Engineer: The target is ribosomal silencing factor RsfS from Pseudomonadota: MDSKEFKQFVIDKMEDLKARDIVDIDVSEKSTVTDNMLICSGNSKRHVVSIAQNVVYETKQAGHAPLSVEGQQEGEWVLVDLGEIVVHVMQDDTRDFYQLEKLWS

The starting nanobody, numbered sequentially, is: EVQLVESGGGVVQPGGSLRLSCAASGSSIRGAGMAWYRQAPGKQRELVALITHLGLIVSADSVKGRFTISRVNAKDTVYLQMNSLRPEDTALYYCYMKIRIGGEIYEYWGQGTLVTVSS

This is the structural model for those sequences.
Amino acid sequence: MDSKEFKQFVIDKMEDLKARDIVDIDVSEKSTVTDNMLICSGNSKRHVVSIAQNVVYETKQAGHAPLSVEGQQEGEWVLVDLGEIVVHVMQDDTRDFYQLEKLWS
Amino acid sequence: EVQLVESGGGVVQPGGSLRLSCAASGSSIRGAGMAWYRQAPGKQRELVALITHLGLIVSADSVKGRFTISRVNAKDTVYLQMNSLRPEDTALYYCYMKIRIGGEIYEYWGQGTLVTVSS
């Protein structure tokens, strides 16, 4: 699965659990390891964790097991590091407060 | 008034270590997002590391494995442990605080502490 196909696969798995407001940010100029940062919203702590866990499960089944997963216990912001892609799943309030997509602009 | 005061900057050789501190006064940091930014001469200010009010850490790829942000809420203090320093880490390092009070978002910046990595 090439990088473009893998990115779409990850987006599809976020959408399968109804992740909202998915944003794809190209960070390849600022990182030699990660090319894209994917950010999405969940409706609740449980929903955020479910989205993140689906991404973890499906990428593992596809042979691209995540390098790390952080924040699952709190569920306000879960970070899934897939290497060339990093996924951020956040509750609306947390996403609005931190404005992650502006931090690397 | 809220103030952020950085300390711990200095001159260090490549491969060395420094620990930066940021002391907040006029507000508790307990509910705030805290971060370190840096600005090298002629460059734009860039995020180094962020630590959320719940302790989730997000770091720039260029410093992962070398720099560690931490917070001690009881002391209203944030730290940046910098290891394996390189010449490209030379910059003015700024403490940053973002907090929501009464539905409004407030942002505060320190004056910065200079880190110079050279032989």
């Amino acid at each position: 699965m090439d990088s473009k196909e893998f990115k779409q696969f990850v987006i599809d798995k976020m959408e399968d659990l109804k992740a909202r407001d998915i944003v794809d940010i190209d960070v390849s100029e600022k990182s030699t390891v990660t090319d894209n940062m994917l950010i999405c919203s969940g409706n609740s702590k449980r929903h955020v964790v479910s989205i993140a866990q689906n991404v973890v499960y499906e990428t593992k089944q596809a042979g691209h097991a995540p390098l790390s997963v952080e924040g699952q216990q709190e569920g306000e912001w879960v970070l899934v590091d897939l290497g060339e892609i990093v996924v951020h799943v956040m509750q609306d309030d947390t996403r609005d407060f931190y404005q992650l997509e502006k931090l690397w602009s | 008034e809220v103030q952020l005061v950085e300390s711990g900057g200095g001159v260090v050789q490549p491969g060395g270590s420094l620990r930066l501190s940021c002391a907040a006064s006029g507000s508790s940091i307990r509910g705030a997002g805290m971060a370190w930014y840096r600005q090298a001469p002629g460059k734009q200010r860039e995020l180094v590391a962020l630590i959320t009010h719940l302790g989730l850490i997000v770091s720039a790829d260029s410093v992962k494995g070398r720099f560690t942000i931490s917070r001690v809420n009881a002391k209203d203090t944030v730290y940046l442990q910098m290891n394996s320093l390189r010449p490209e880490d030379t910059a003015l390092y700024y403490c940053y605080m973002k907090i929501r009070i009464g539905g409004e978002i407030y942002e505060y910046w320190g004056q910065g502490t200079l880190v110079t990595v050279s032989s």

All structures and binding effects here are predicted, not measured.

Round one mutates the binder with G33V+K98V. G33 in CDR1 grazes target F97 and Y98, while K98 in CDR3 lies against F97 and hydrogen-bonds to its backbone. Say whether this hurts or helps.

Analyst: It hurts predicted binding badly, leaving no reliable pose. Valine cannot make lysine's hydrogen bond and may crowd position 33. The start remains the working design.

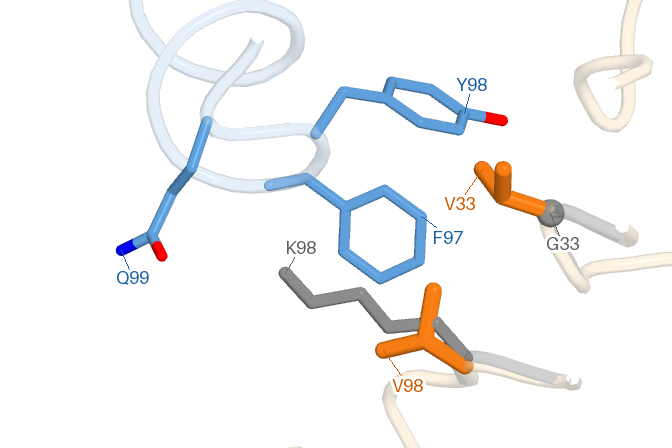
K98V and G33V overlaid on the earlier pose near target F97, Y98 and Q99, with old side chains gray, new ones orange and target residues blue. These views use one predicted model apiece and draw its polar contacts as dashes; the description keeps to bonds found in a majority of the models.

Engineer: Next is G33N+L56V. L56 in CDR2 rests on target E70 and W77. Would this variant bind better or worse?

Analyst: Far worse, by prediction, with no dependable pose. Asparagine may fit poorly beside the aromatic rings, and valine has less reach, but their effects are not separated.

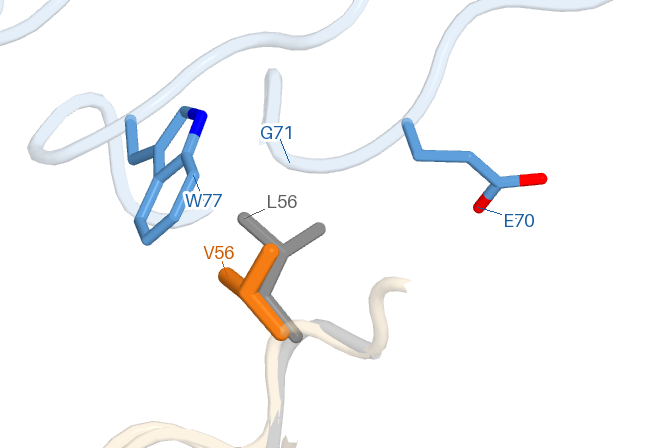
L56V overlaid on the earlier pose near target E70, G71 and W77.

Engineer: In CDR2, L50 and T52 contact target W77 and Y98, and V58 contacts W77 and W104. Does L50P+T52V+V58A help or hurt?

Analyst: It hurts greatly in the prediction, and no convincing complex forms. Proline may distort the strand, while alanine offers the tryptophans less surface.

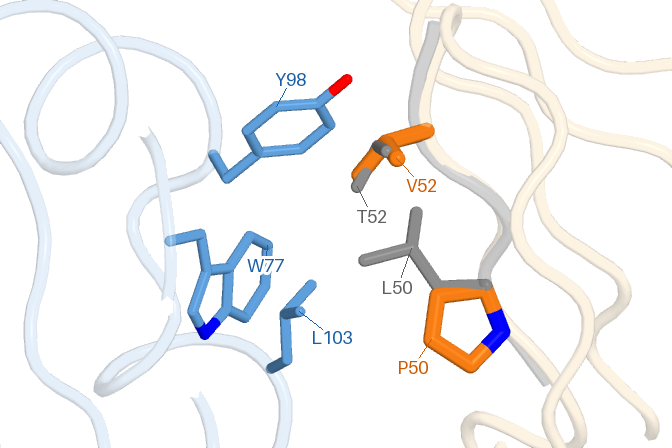
T52V and L50P overlaid on the earlier pose near target W77, Y98 and L103.

Engineer: L50V+T52F+R100G changes two of those positions plus R100 in CDR3, which leans on target F97. Does it give better affinity?

Analyst: No, much poorer predicted affinity, without a trustworthy pose. Phenylalanine may overfill position 52, while the other mutations strip away packing surface.

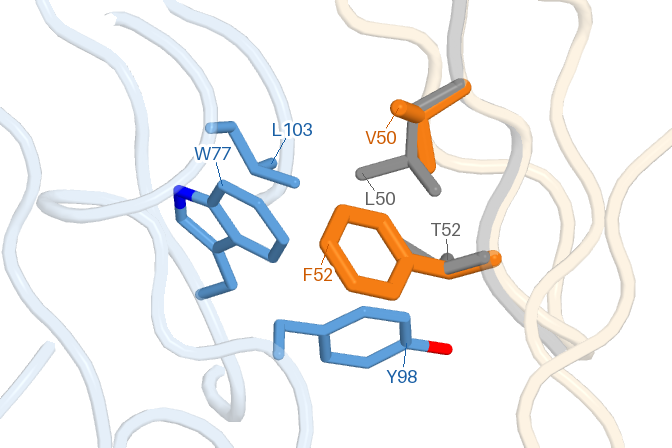
T52F and L50V overlaid on the earlier pose near target W77, Y98 and L103.

Engineer: T52S alone removes a methyl group beside target W77 and Y98. Say whether that hurts or helps.

Analyst: It helps predicted binding and joins the working design. S52 keeps both contacts, binder H53 now packs against target Y98, and binder L56 reaches target L79. The smaller residue probably lets CDR2 settle closer.

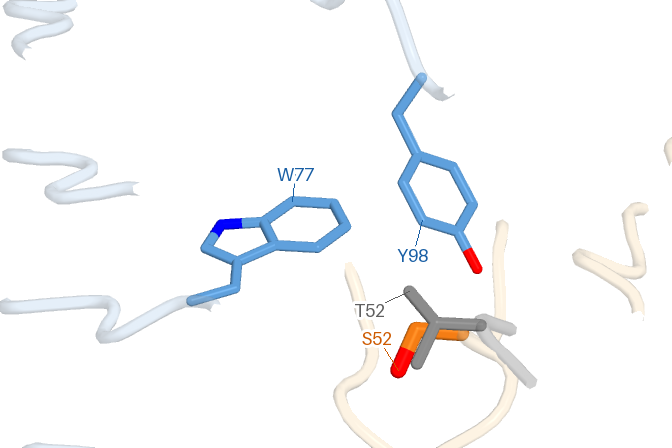
T52S beside target W77 and Y98.

Engineer: Would V58P+R100V bind better or worse than the working design? V58 sits on target W77 and W104, and R100 on F97.

Analyst: Far worse, as modelled. P58 keeps its contacts and adds target L100, and binder V100 still meets F97, but the pose moves and binder L50 loses W77. Proline may bend CDR2, though the arginine's loss could also matter.

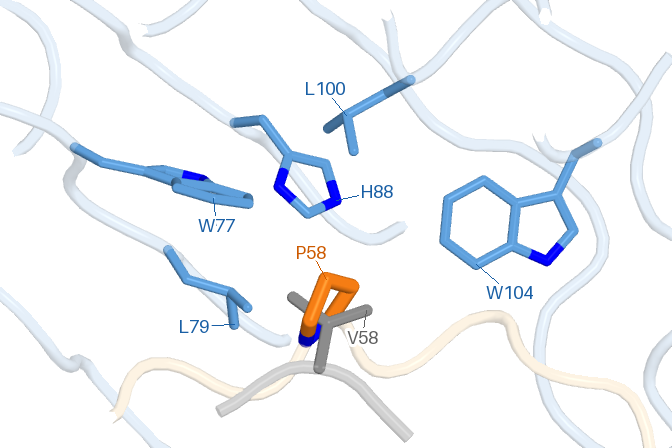
V58P among target W77, L79, H88, L100 and W104.

Engineer: In CDR3, I99 only brushes target F97, while I105 packs against it. Does I99A+I105L help or hurt?

Analyst: Neither, by prediction, so it is not kept. Both positions meet F97 as before, suggesting some tolerance, although binder D61 stops packing against target S31.

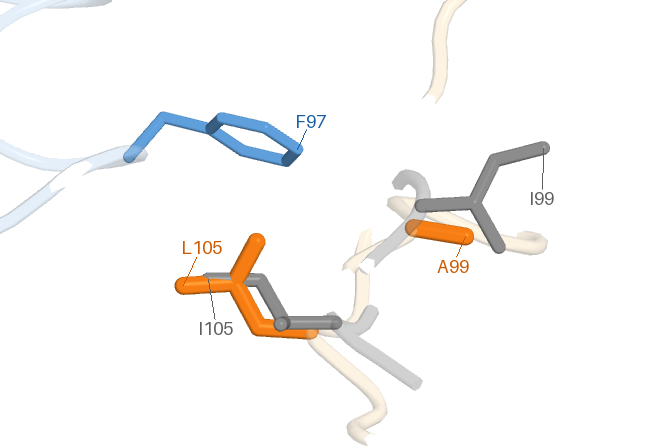
I105L and I99A beside target F97.

Engineer: G33 still grazes target F97 and Y98, and L56 covers W77 and L79. Does G33S+L56R improve affinity?

Analyst: No, expected affinity is much poorer, and the pose is uncertain. Both mutations bring polar groups to largely nonpolar surfaces, which may be the cost.

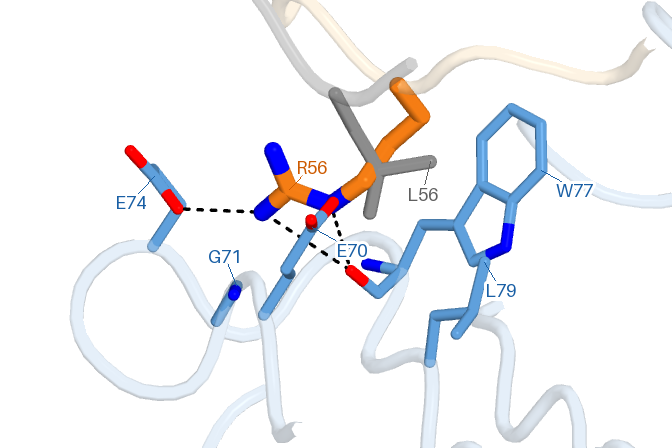
L56R near target E70, G71, E74, W77 and L79.

Engineer: In CDR2, H53 hydrogen-bonds to target E76 and Y98, with a backbone bond and packing to Y98 too. L54 touches E74 and E76. Say whether H53D+L54K hurts or helps.

Analyst: It helps in the prediction, and both are carried forward. K54 still touches E74 and forms a salt bridge with E76. D53 retains only the backbone bond and puts a negative charge near E76. Lysine's match to this acidic loop plausibly outweighs that, but neither mutation appears alone.

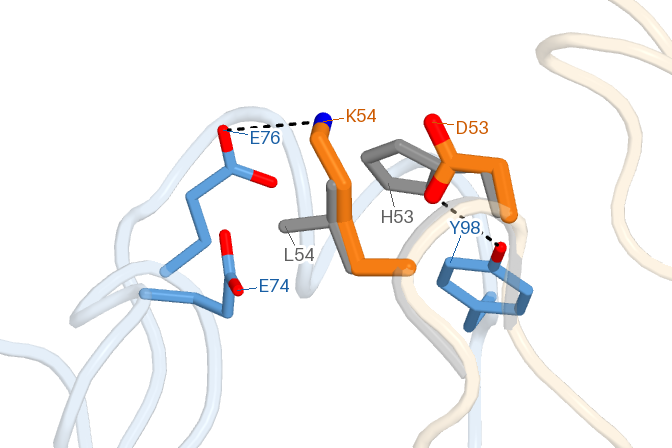
H53D and L54K near target E74, E76 and Y98.

Engineer: Would L56V+S59A bind better or worse? L56 contacts target W77 and L79, and S59 skims W104.

Analyst: Neither; computed binding is about the same, and the working design stays. V56 keeps only W77, and A59 still skims W104. Binder K54 loses its salt bridge, while binder I57 gains a backbone bond to target E70. Valine's tolerance here casts suspicion on G33N in round two, though the background differs.

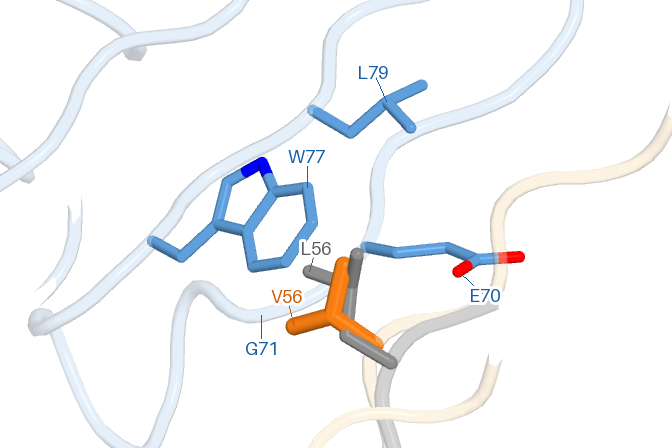
L56V near target E70, G71, W77 and L79.

Engineer: A32 in CDR1 lightly touches target Y98, K54 pairs with E76, and R100 lies on F97. Does A32M+K54N+R100I help or hurt?

Analyst: It hurts predicted binding severely, with no credible pose. Asparagine cannot form the salt bridge, but methionine's bulk or the lost arginine could contribute.

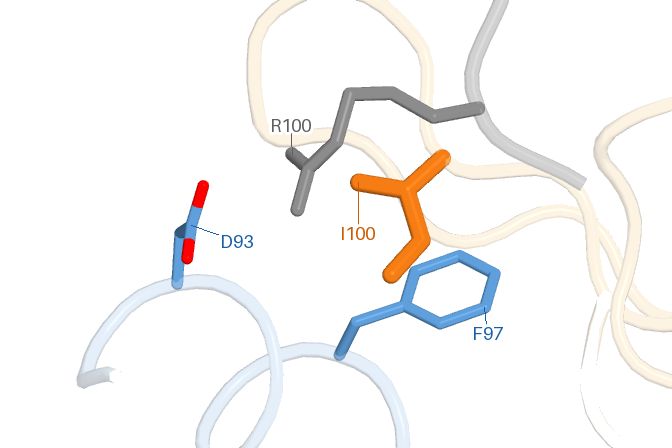
R100I overlaid on the earlier pose near target D93 and F97.

Engineer: D53 sits near target E76 and bonds to Y98 through the backbone. Does D53E give better affinity?

Analyst: No, poorer predicted affinity. E53 adds a hydrogen bond to Y98 but remains close to the like charge of E76. The contacts do not explain the decline, though a longer side chain may cost more to hold still.

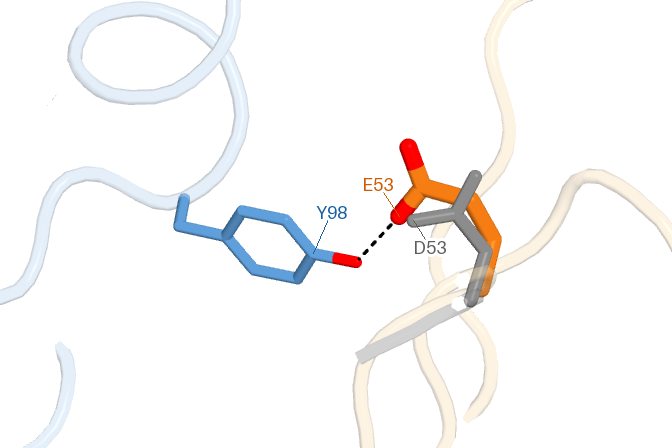
D53E beside target Y98.

Engineer: Now G33A+I57T+I101P. G33 grazes target F97 and Y98, I57 in CDR2 brushes E70 and L79, and I101 in CDR3 has no consistent contact. Say whether it hurts or helps.

Analyst: It helps modelled binding, and all three enter the working design. A33 packs against both rings, while T57 and P101 stay marginal. Binder L56 regains target E70, and binder R100 bonds to the backbone of target D93. Alanine may fill a small gap and proline may stiffen CDR3, but the credit cannot be divided.

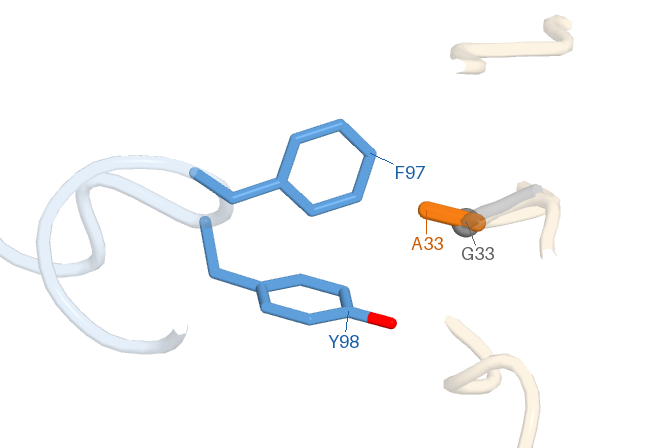
G33A beside target F97 and Y98.

Engineer: Would L50Y+R100K+I105L bind better or worse? L50 contacts target W77, Y98 and L103, R100 holds D93 and F97, and I105 now just brushes F97.

Analyst: Far worse, by prediction, with no settled pose. I105L seemed tolerated earlier, so an oversized tyrosine or the loss of arginine's bonding geometry is more suspect.

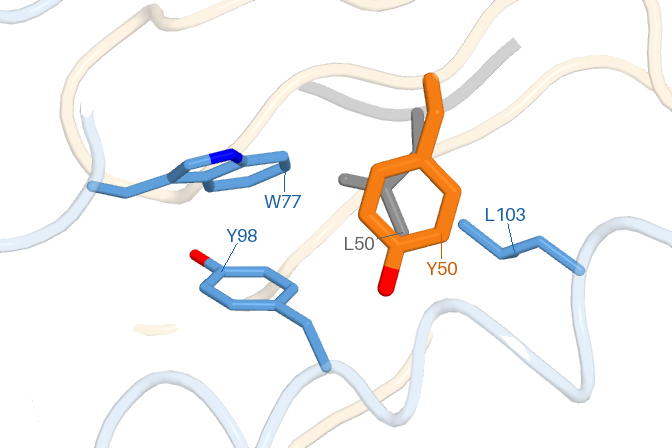
L50Y overlaid on the earlier pose near target W77, Y98 and L103.

Engineer: A33 nestles against target F97 and Y98. Does A33I help or hurt?

Analyst: It hurts predicted binding greatly. I33 touches both rings, but binder L56 loses target L79. Binder R100 trades its backbone bond for a salt bridge with D93, and binder D61 gains a hydrogen bond to target T34. Isoleucine probably wedges the interface out of position, consistent with the earlier variants carrying residues larger than alanine here.

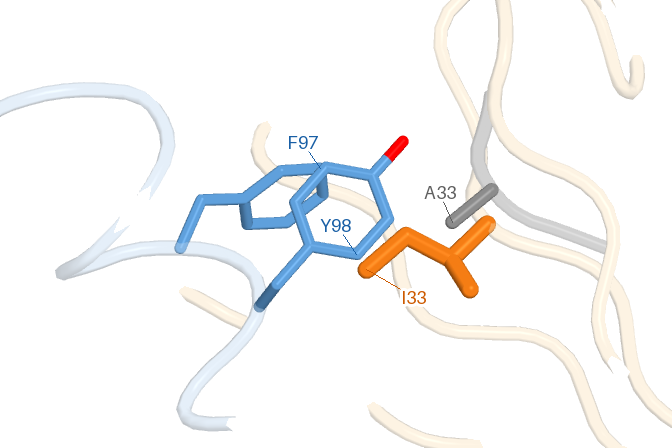
A33I beside target F97 and Y98.

Engineer: I99 has only a glancing contact with target F97. Does I99N give better affinity?

Analyst: No, about equal predicted affinity, so it is not adopted. N99 is just as peripheral, and binder A60 picks up target W104. As with alanine, this side chain seems to matter little.

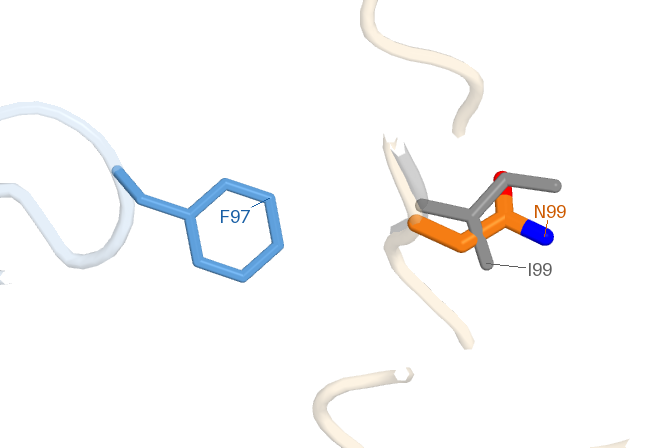
I99N beside target F97.

Engineer: D53 bonds to target Y98 near E76, and L56 spans E70, W77 and L79. Say whether D53Y+L56F hurts or helps.

Analyst: It hurts heavily in the prediction, and no reliable pose emerges. Tyrosine removes the like charge, but two added rings may be too bulky for CDR2.

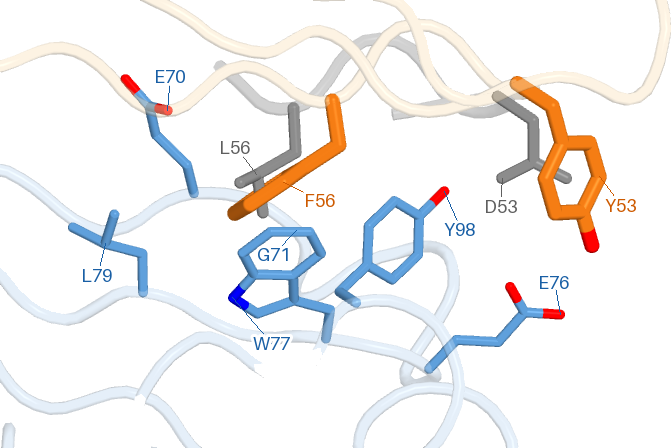
L56F and D53Y near target E70, G71, E76, W77, L79 and Y98.

Engineer: Which design is best overall?

Analyst: The one carrying G33A+T52S+H53D+L54K+I57T+I101P. It is predicted to bind far better than the start, with moderate confidence in its interface: EVQLVESGGGVVQPGGSLRLSCAASGSSIRGAAMAWYRQAPGKQRELVALISDKGLTVSADSVKGRFTISRVNAKDTVYLQMNSLRPEDTALYYCYMKIRPGGEIYEYWGQGTLVTVSS

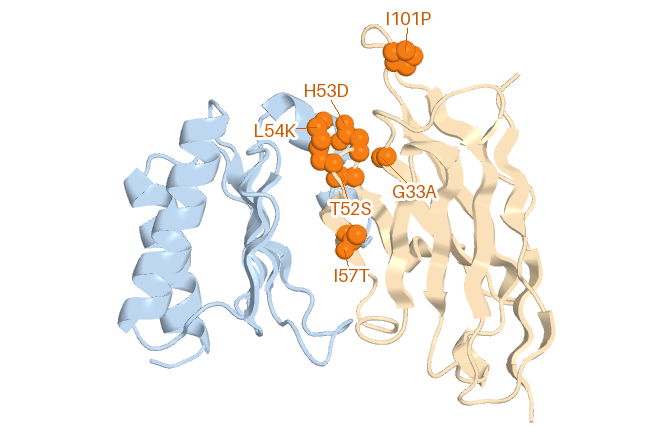
The final complex, with the target pale blue, the binder pale orange and side chains that differ from the start as orange spheres.

Engineer: What does this target want from a binder?

Analyst: The predictions favor a close fit over target W77, F97, Y98, L103 and W104. Binder L47, L50, L56 and V58 supply medium-sized aliphatic cover, while small residues, alanine at 33 and serine at 52, suit the tight spots beside the rings.

Around that patch, they favor binder K54 against target E74 and E76, accompanied by D53 with its backbone bond to Y98. The long side chains of binder K98 and R100 lie on F97 and reach the target backbone, and framework D61 bonds to target S31. Binder position 99 appears forgiving.

The clearest things to avoid are isoleucine at 33 and glutamate at 53. Aromatics at 50, 52, 53 or 56, proline at 50 or 58, and replacing K98 or R100 also fare badly in the predictions, though only in combinations, so those warnings are less certain.